Interviewer: The target is a putative tail protein from Mycolicibacterium sp.: MMTFKKDPGEKLDYAFDWDDDTQGPYLESGETISASAWVVPSGITEVSASYTDTITKIWLSGGTEGTSYELENTITTSEGRIVVRSFIVVVEER

The starting binder is a nanobody: QVQLQESGGGLVQPGGSLRLSCAASGDTSRINLVGWYRQAPGHQRELVAVKANRGIYAYTESVKGRFTISRDNARKMVYLQMNSLKPEDTAVYYCNAENIDYYDDDDDNFDYWGQGTQVTVSS

Here is the predicted structure of the unmutated complex.
């Protein structure tokens, strides 16, 4: 599971590229995202979230120094598939 | 062990572009997170952009839409394309790579850093 570090005062725009082919894409050729939802734990703030045909984004702010937050993104695709990805944000002074 | 060397910095006018390069050497097979940070005199080092395996990335708000991080694994290179440069982007830019090889007896993250390349944006 990927882990990112964040300063409490930073606002960062995190993204998943579901069509990235580094280890094979999550989407099939021509498949797009039709819905996106995020589970955001308490203590860190979702400023906004959005998605395109292939990318989901969440803008996070805040968090308590020394705390780890697991962000979970669930998409529904144009083919009716449901796929979940997660990452961890560790809040610390940089 | 991994060693990183940045290049491509320089003096540029506002509105201009630069492409920073970061050459990695050594065993890069476990690197799963790369990034660019910058530090201006009198300021703390700040995150500019990060890119992880499997298509995960992030940008700090002040560079969103202007900067693009990319990685070429075959050539062991990390890039930062910087467009529409502003005087506020003036800083030393550092390449970062993380090796997150987590085994039961190895619970430390390993960070690798370059020595930095100066970017100066002024008329």
């Amino acid at each position: 599971m990927m882990t990112f570090k964040k300063d409490p005062g930073e606002k960062l725009d995190y993204a998943f590229d579901w069509d990235d082919d580094t280890q094979g894409p999550y989407l099939e050729s021509g498949e797009t995202i039709s819905a996106s939802a995020w589970v955001v734990p308490s203590g860190i703030t979702e400023v906004s979230a959005s998605y395109t045909d292939t990318i989901t984004k969440i803008w996070l702010s805040g968090g308590t120094e020394g705390t780890s937050y697991e962000l979970e993104n669930t998409i529904t695709t144009s083919e009716g598939r449901i796929v979940v990805r997660s990452f961890i944000v560790v809040v610390e002074e940089r | 062990q991994v060693q990183l060397q940045e290049s491509g910095g320089g003096l540029v006018q506002p509105g201009g572009s630069l492409r920073l390069s970061c050459a990695a050497s050594g065993d890069t097979s476990r690197i799963n997170l790369v990034g660019w940070y910058r530090q201006a005199p009198g300021h703390q080092r700040e995150l500019v952009a990060v890119k992880a395996n499997r298509g995960i990335y992030a940008y700090t708000e002040s560079v969103k839409g202007r900067f693009t991080i990319s990685r070429d694994n075959a050539r062991k290179m990390v890039y930062l394309q910087m467009n529409s440069l502003k005087p506020e982007d003036t800083a030393v830019y550092y390449c970062n790579a993380e090796n997150i090889d987590y085994y039961d007896d190895d619970d430390d993250n390993f960070d690798y850093w370059g020595q930095g390349t100066q970017v100066t944006v002024s008329s």

Where do they meet?

Designer: The binder's CDR2 pairs backbones with the target strand from Asp13 to Asp17, beside a hydrophobic patch around target Met2 and Phe4. Numbering is sequential along each chain. All structures and outcomes here are computed, and none has been measured. Each trial is compared with the template, the best design so far.

Interviewer: What does Arg54→Gln do in the binder?

Designer: Arg54 hydrogen-bonds to target Gln23 and Tyr26, near the like-charged Arg85. Predicted binding is unchanged, so arginine stays. Glutamine touches Gln23 and keeps a backbone hydrogen bond to Arg85; relief from repulsion may offset the lost bonds.

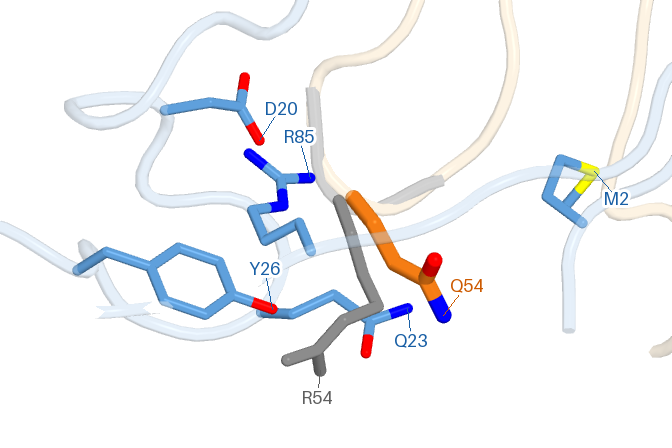
Arg54→Gln near target Gln23, Tyr26 and Arg85, with the old side chain gray, the new orange and target residues blue. These views use one predicted model apiece and draw its polar contacts as dashes; a bond that most other predictions lack is treated as absent in the text.

Interviewer: And Ile56→Met with Tyr57→Trp?

Designer: Ile56 rests on target Met2, Phe4 and Phe16, and Tyr57 on Ala15. The pair improves predicted binding and enters the template. Methionine also reaches target Phe87, while tryptophan extends over Asp17 and Ile55. Broader packing probably helps, though this trial credits neither mutation alone.

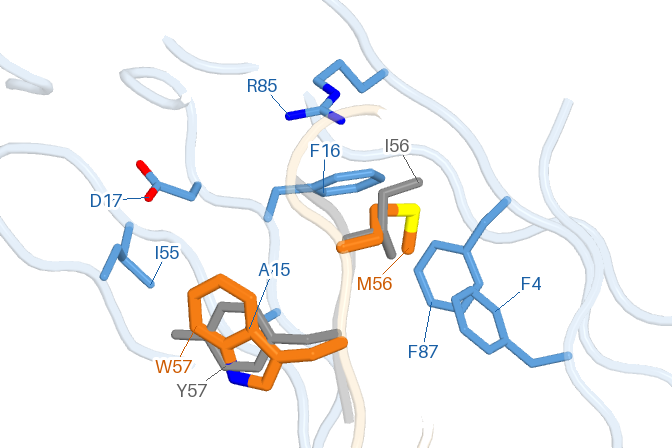
Ile56→Met and Tyr57→Trp with target Phe4, Ala15, Asp17, Ile55 and Phe87.

Interviewer: What about Val50→Tyr with Tyr102→Ile?

Designer: Val50 contacts target Phe4. Tyr102, in CDR3, lies against target Ser68 and Ile88, its backbone bonded to Thr3. Predicted binding is reduced, and no reliable complex emerges. Either mutation could be responsible.

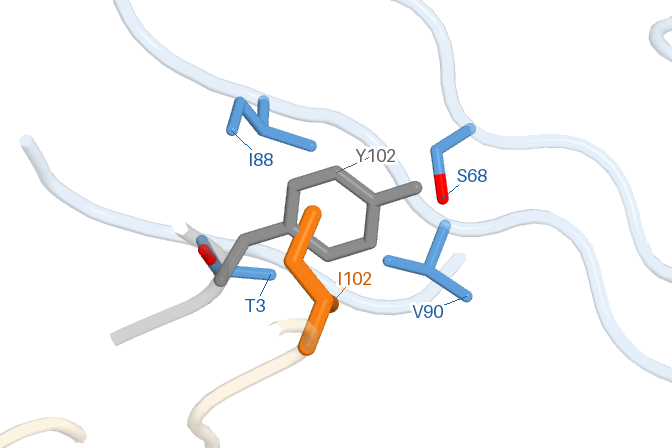
Tyr102→Ile beside target Thr3, Ser68 and Ile88.

Interviewer: How does Gly55→Met fare?

Designer: Gly55 makes backbone hydrogen bonds with target Asp17 and Asp20. Predicted binding falls sharply, leaving the binder's placement uncertain. This spot may need glycine's tiny size or backbone flexibility.

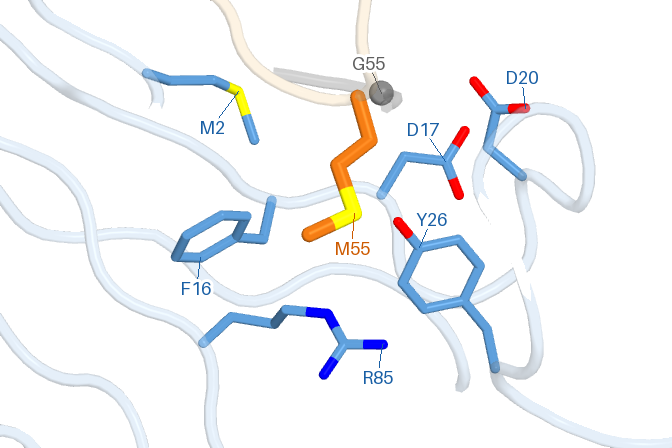
Gly55→Met near target Asp17 and Asp20.

Interviewer: And Ala52→Leu?

Designer: Ala52 sits against target Met2 and Phe4. Leucine greatly reduces predicted binding, with no dependable arrangement. Although the patch is hydrophobic, there is probably no room for a large side chain.

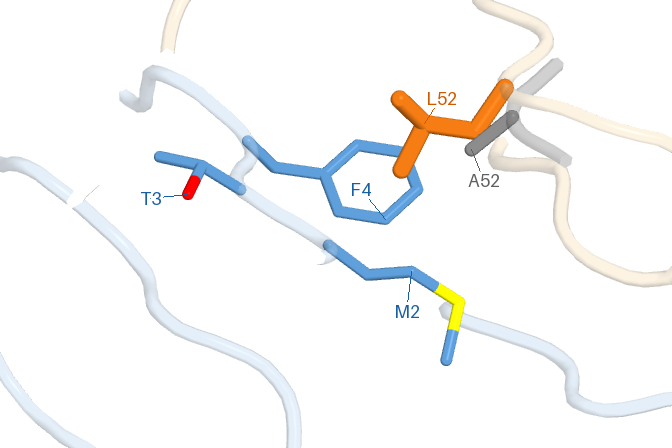
Ala52→Leu beside target Met2 and Phe4.

Interviewer: What happens with Asn53→Trp?

Designer: Asn53 only grazes target Met2 and Gln23. Predicted binding is reduced. The complex is too uncertain to show why, though the bulky ring may disturb CDR2.

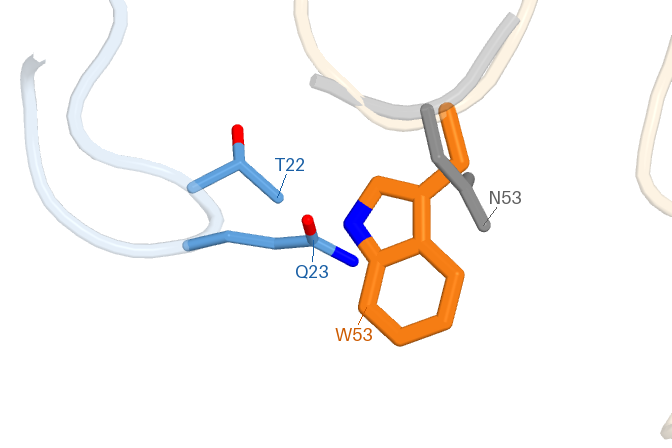
Asn53→Trp near target Thr22 and Gln23.

Interviewer: And Ala52→Ser?

Designer: From the same alanine, touching target Met2 and Phe4, predicted binding improves, and Ser52 joins the template. Serine retains only Met2, and Gly55 loses its bond to target Asp20. However, binder Leu33 and Arg54 now meet Met2, and Tyr103 hydrogen-bonds to target Glu70. A small polar residue may let its neighbours settle better.

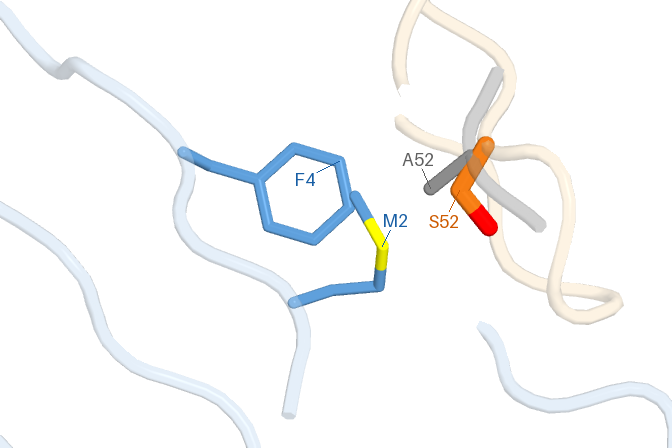
Ala52→Ser beside target Met2 and Phe4.

Interviewer: What does Trp57→Tyr show?

Designer: Trp57 covers target Ala15, Asp17 and Ile55. Restoring tyrosine reduces predicted binding. The backbone pairing and packing with Ala15 survive, but the reach to Asp17 and Ile55 goes, suggesting that the larger ring contributes in its own right.

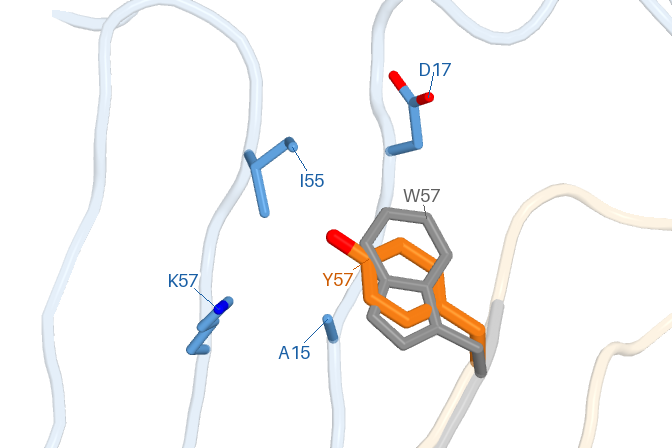
Trp57→Tyr with target Ala15, Asp17 and Ile55.

Interviewer: And Trp57→Leu?

Designer: This replaces the same ring over target Ala15, Asp17 and Ile55. Predicted binding is greatly reduced, with no trustworthy placement. The surface seems to favor a broad aromatic face, which leucine lacks.

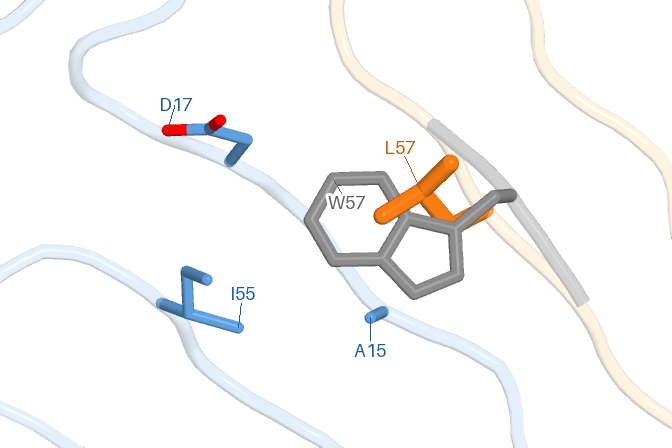
Trp57→Leu with target Ala15, Asp17 and Ile55.

Interviewer: How about Asn53→Tyr?

Designer: In this template Asn53 brushes target Met2 and Thr22. The mutation reduces predicted binding. Tyrosine merely skims Thr22. Binder Tyr37 gains a hydrogen bond to target Arg94, but Gln44 loses one there, and the Leu33 contact with target Met2 and the Tyr103 bond to target Glu70 disappear. As with tryptophan, bulk may unsettle the fit.

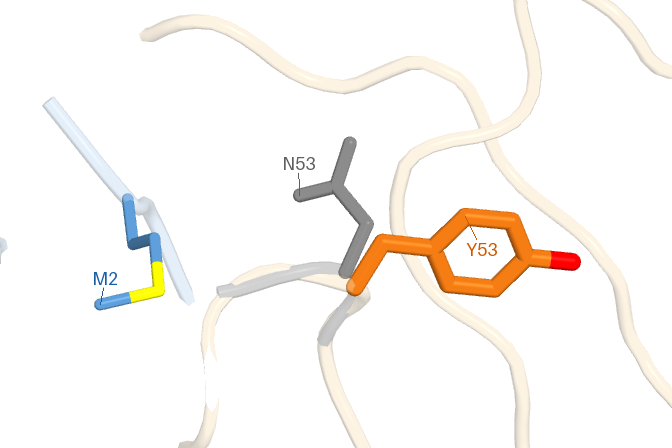
Asn53→Tyr near target Met2.

Interviewer: What of Tyr102→Trp?

Designer: Tyr102 lies on target Ser68 and Ile88, with a backbone bond to Thr3. Predicted binding drops. Tryptophan packs against Thr3, Ser68 and Val90, giving up Ile88 and that bond, perhaps because the larger ring displaces the loop.

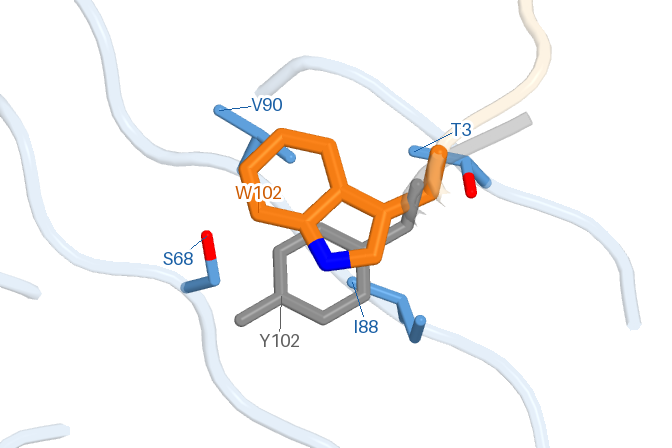
Tyr102→Trp among target Thr3, Ser68, Ile88 and Val90.

Interviewer: Does Arg54→Glu make a difference?

Designer: Arg54 now touches target Met2 and Gln23, its backbone bonded to Arg85. Predicted binding is unchanged, and arginine remains. Glutamate keeps those contacts, while CDR3 rearranges around target Thr3 and Lys5. Taken with glutamine, this suggests charge matters little here.

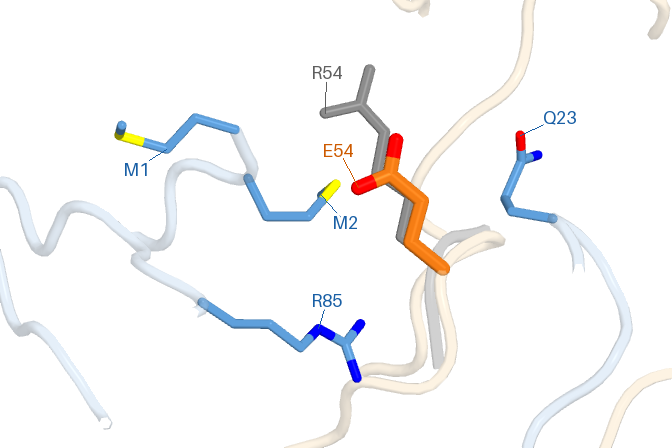
Arg54→Glu near target Met2, Gln23 and Arg85.

Interviewer: And Ala58→Val?

Designer: Ala58 touches target Tyr14. Predicted binding is improved, so the template takes Val58. Valine adds target Phe4 and Leu12, probably filling a hydrophobic gap, and its branched shape suits a strand.

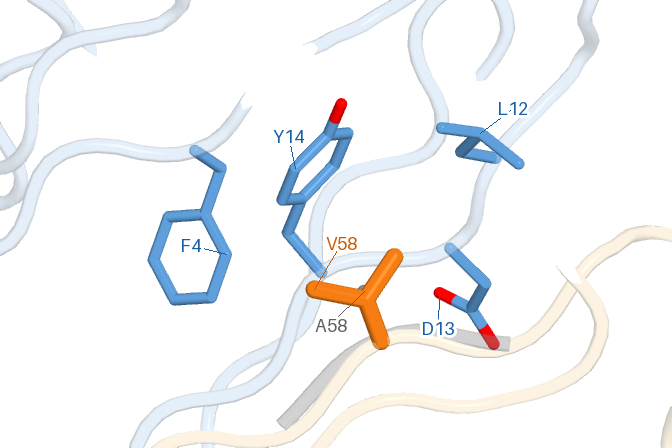
Ala58→Val among target Phe4, Leu12 and Tyr14.

Interviewer: What about Glu98→Pro?

Designer: Glu98 has only a glancing contact with target Lys5. There is a large reduction in predicted binding. Proline makes no lasting target contact, and binder Glu61 loses its backbone bond with target Lys11. Proline may distort the base of CDR3, besides removing a negative charge near Lys5.

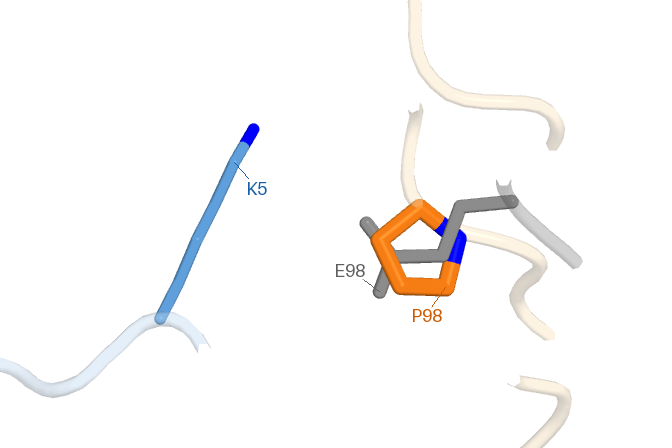
Glu98→Pro near target Lys5.

Interviewer: And Tyr102→Val?

Designer: In the current template, Tyr102 leans on target Thr3. Predicted binding holds steady, so tyrosine stays. Valine contacts target Ile88 instead, apparently an even trade.

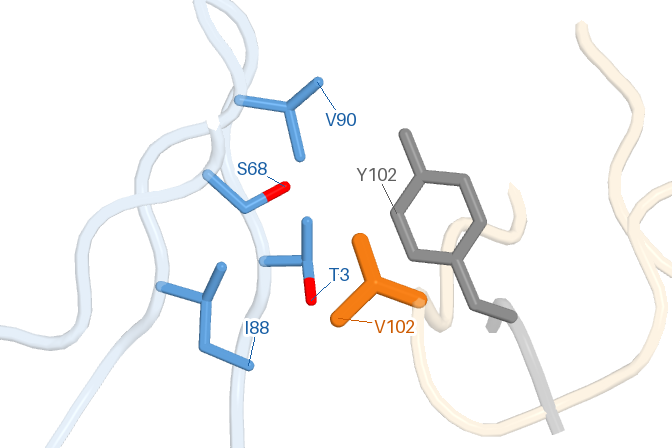
Tyr102→Val near target Thr3 and Ile88.

Interviewer: What follows from Tyr59→His?

Designer: Tyr59 pairs backbones with target Asp13. Histidine reduces predicted binding. It keeps that pairing and adds a backbone bond to Asp13, but binder Tyr37 loses target Arg94, and Leu47 loses target Glu10 and Leu12. Tyrosine may help position the neighbouring framework.

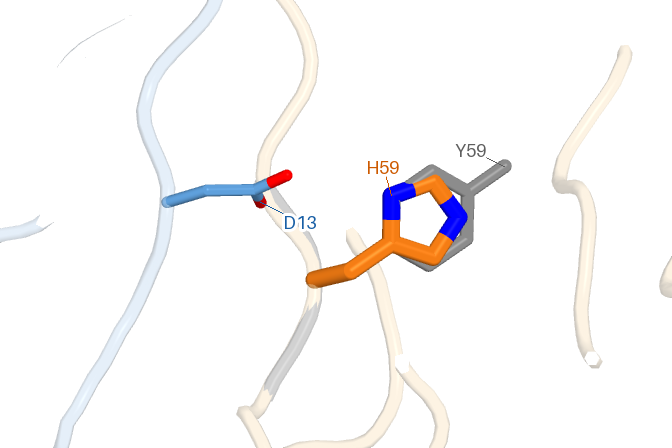
Tyr59→His beside target Asp13.

Interviewer: And Leu33→Thr, in CDR1?

Designer: Leu33 presses on target Met2 and Phe4. Predicted binding is reduced. Threonine hardly reaches Met2, and although binder Ser52 picks up Phe4, the shorter, more polar side chain probably covers this patch poorly.

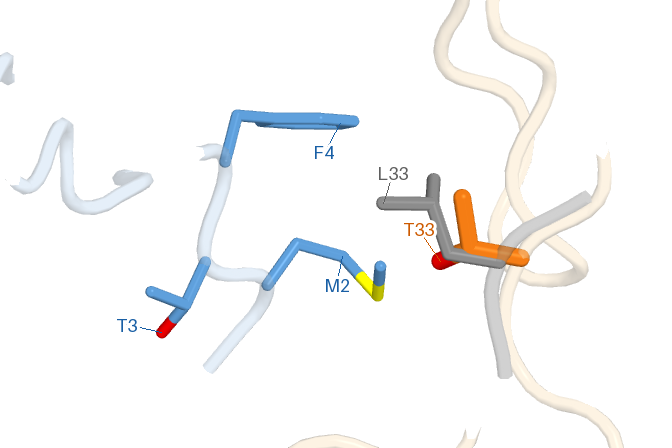
Leu33→Thr beside target Met2 and Phe4.

Interviewer: How does Tyr102→Phe do?

Designer: Tyr102 again starts against target Thr3. Removing its hydroxyl improves predicted binding, and Phe102 is carried forward. It packs on target Ser68 and Ile88 with a backbone bond to Thr3. Binder Asp101 gains target Met1 and Met56 gains target Ala15, while Ser52 leaves target Met2. A nonpolar ring may fill this spot better than valine without tryptophan's bulk.

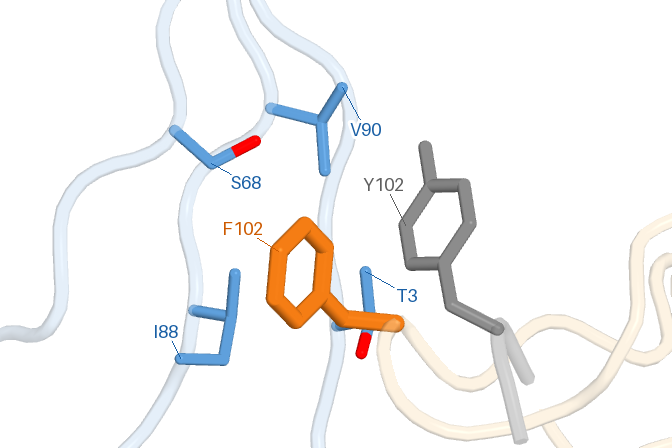
Tyr102→Phe among target Thr3, Ser68 and Ile88.

Interviewer: And Val58→Ala?

Designer: Val58 touches target Phe4, Leu12 and Tyr14. Going back reduces predicted binding, so valine stays. Alanine reaches only Tyr14, supporting the idea that valine fills a gap.

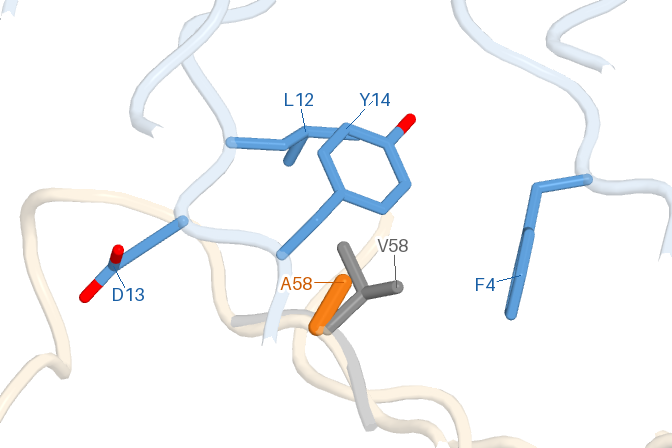
Val58→Ala among target Phe4, Leu12 and Tyr14.

Interviewer: Which design is best overall?

Designer: The one carrying Ala52→Ser, Ile56→Met, Tyr57→Trp, Ala58→Val and Tyr102→Phe. Its predicted binding is greatly improved over the start, with a confidently modelled interface. Its sequence is: QVQLQESGGGLVQPGGSLRLSCAASGDTSRINLVGWYRQAPGHQRELVAVKSNRGMWVYTESVKGRFTISRDNARKMVYLQMNSLKPEDTAVYYCNAENIDFYDDDDDNFDYWGQGTQVTVSS

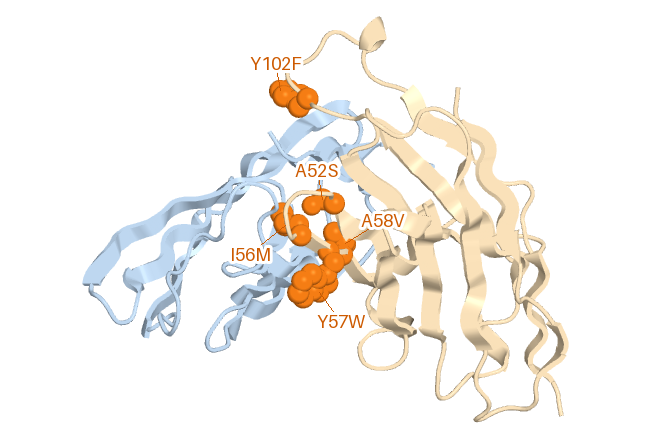
The final complex, with the target pale blue, the binder pale orange and side chains that differ from the start as orange spheres.

Interviewer: What does this target want from a binder?

Designer: The predictions favor a CDR2 that pairs backbones with target Asp13, Ala15 and Asp17, with glycine at binder position 55, tryptophan at 57 and tyrosine at 59. They favor hydrophobic cover around target Phe4 from Leu33, Val50, Met56 and Val58, although Val50 and Met56 are never varied alone. Position 52 does best with a small serine, and 102 with phenylalanine against target Ser68 and Ile88. Modelled salt bridges link binder Lys64 to target Asp13, and binder Glu98 and Asp111 to target Lys5. Position 54 tolerates positive, neutral or negative side chains.

The predictions argue against bulk at binder positions 52, 53 and 55, tryptophan at 102, proline at 98, and smaller side chains at 33, 57, 58 and 59.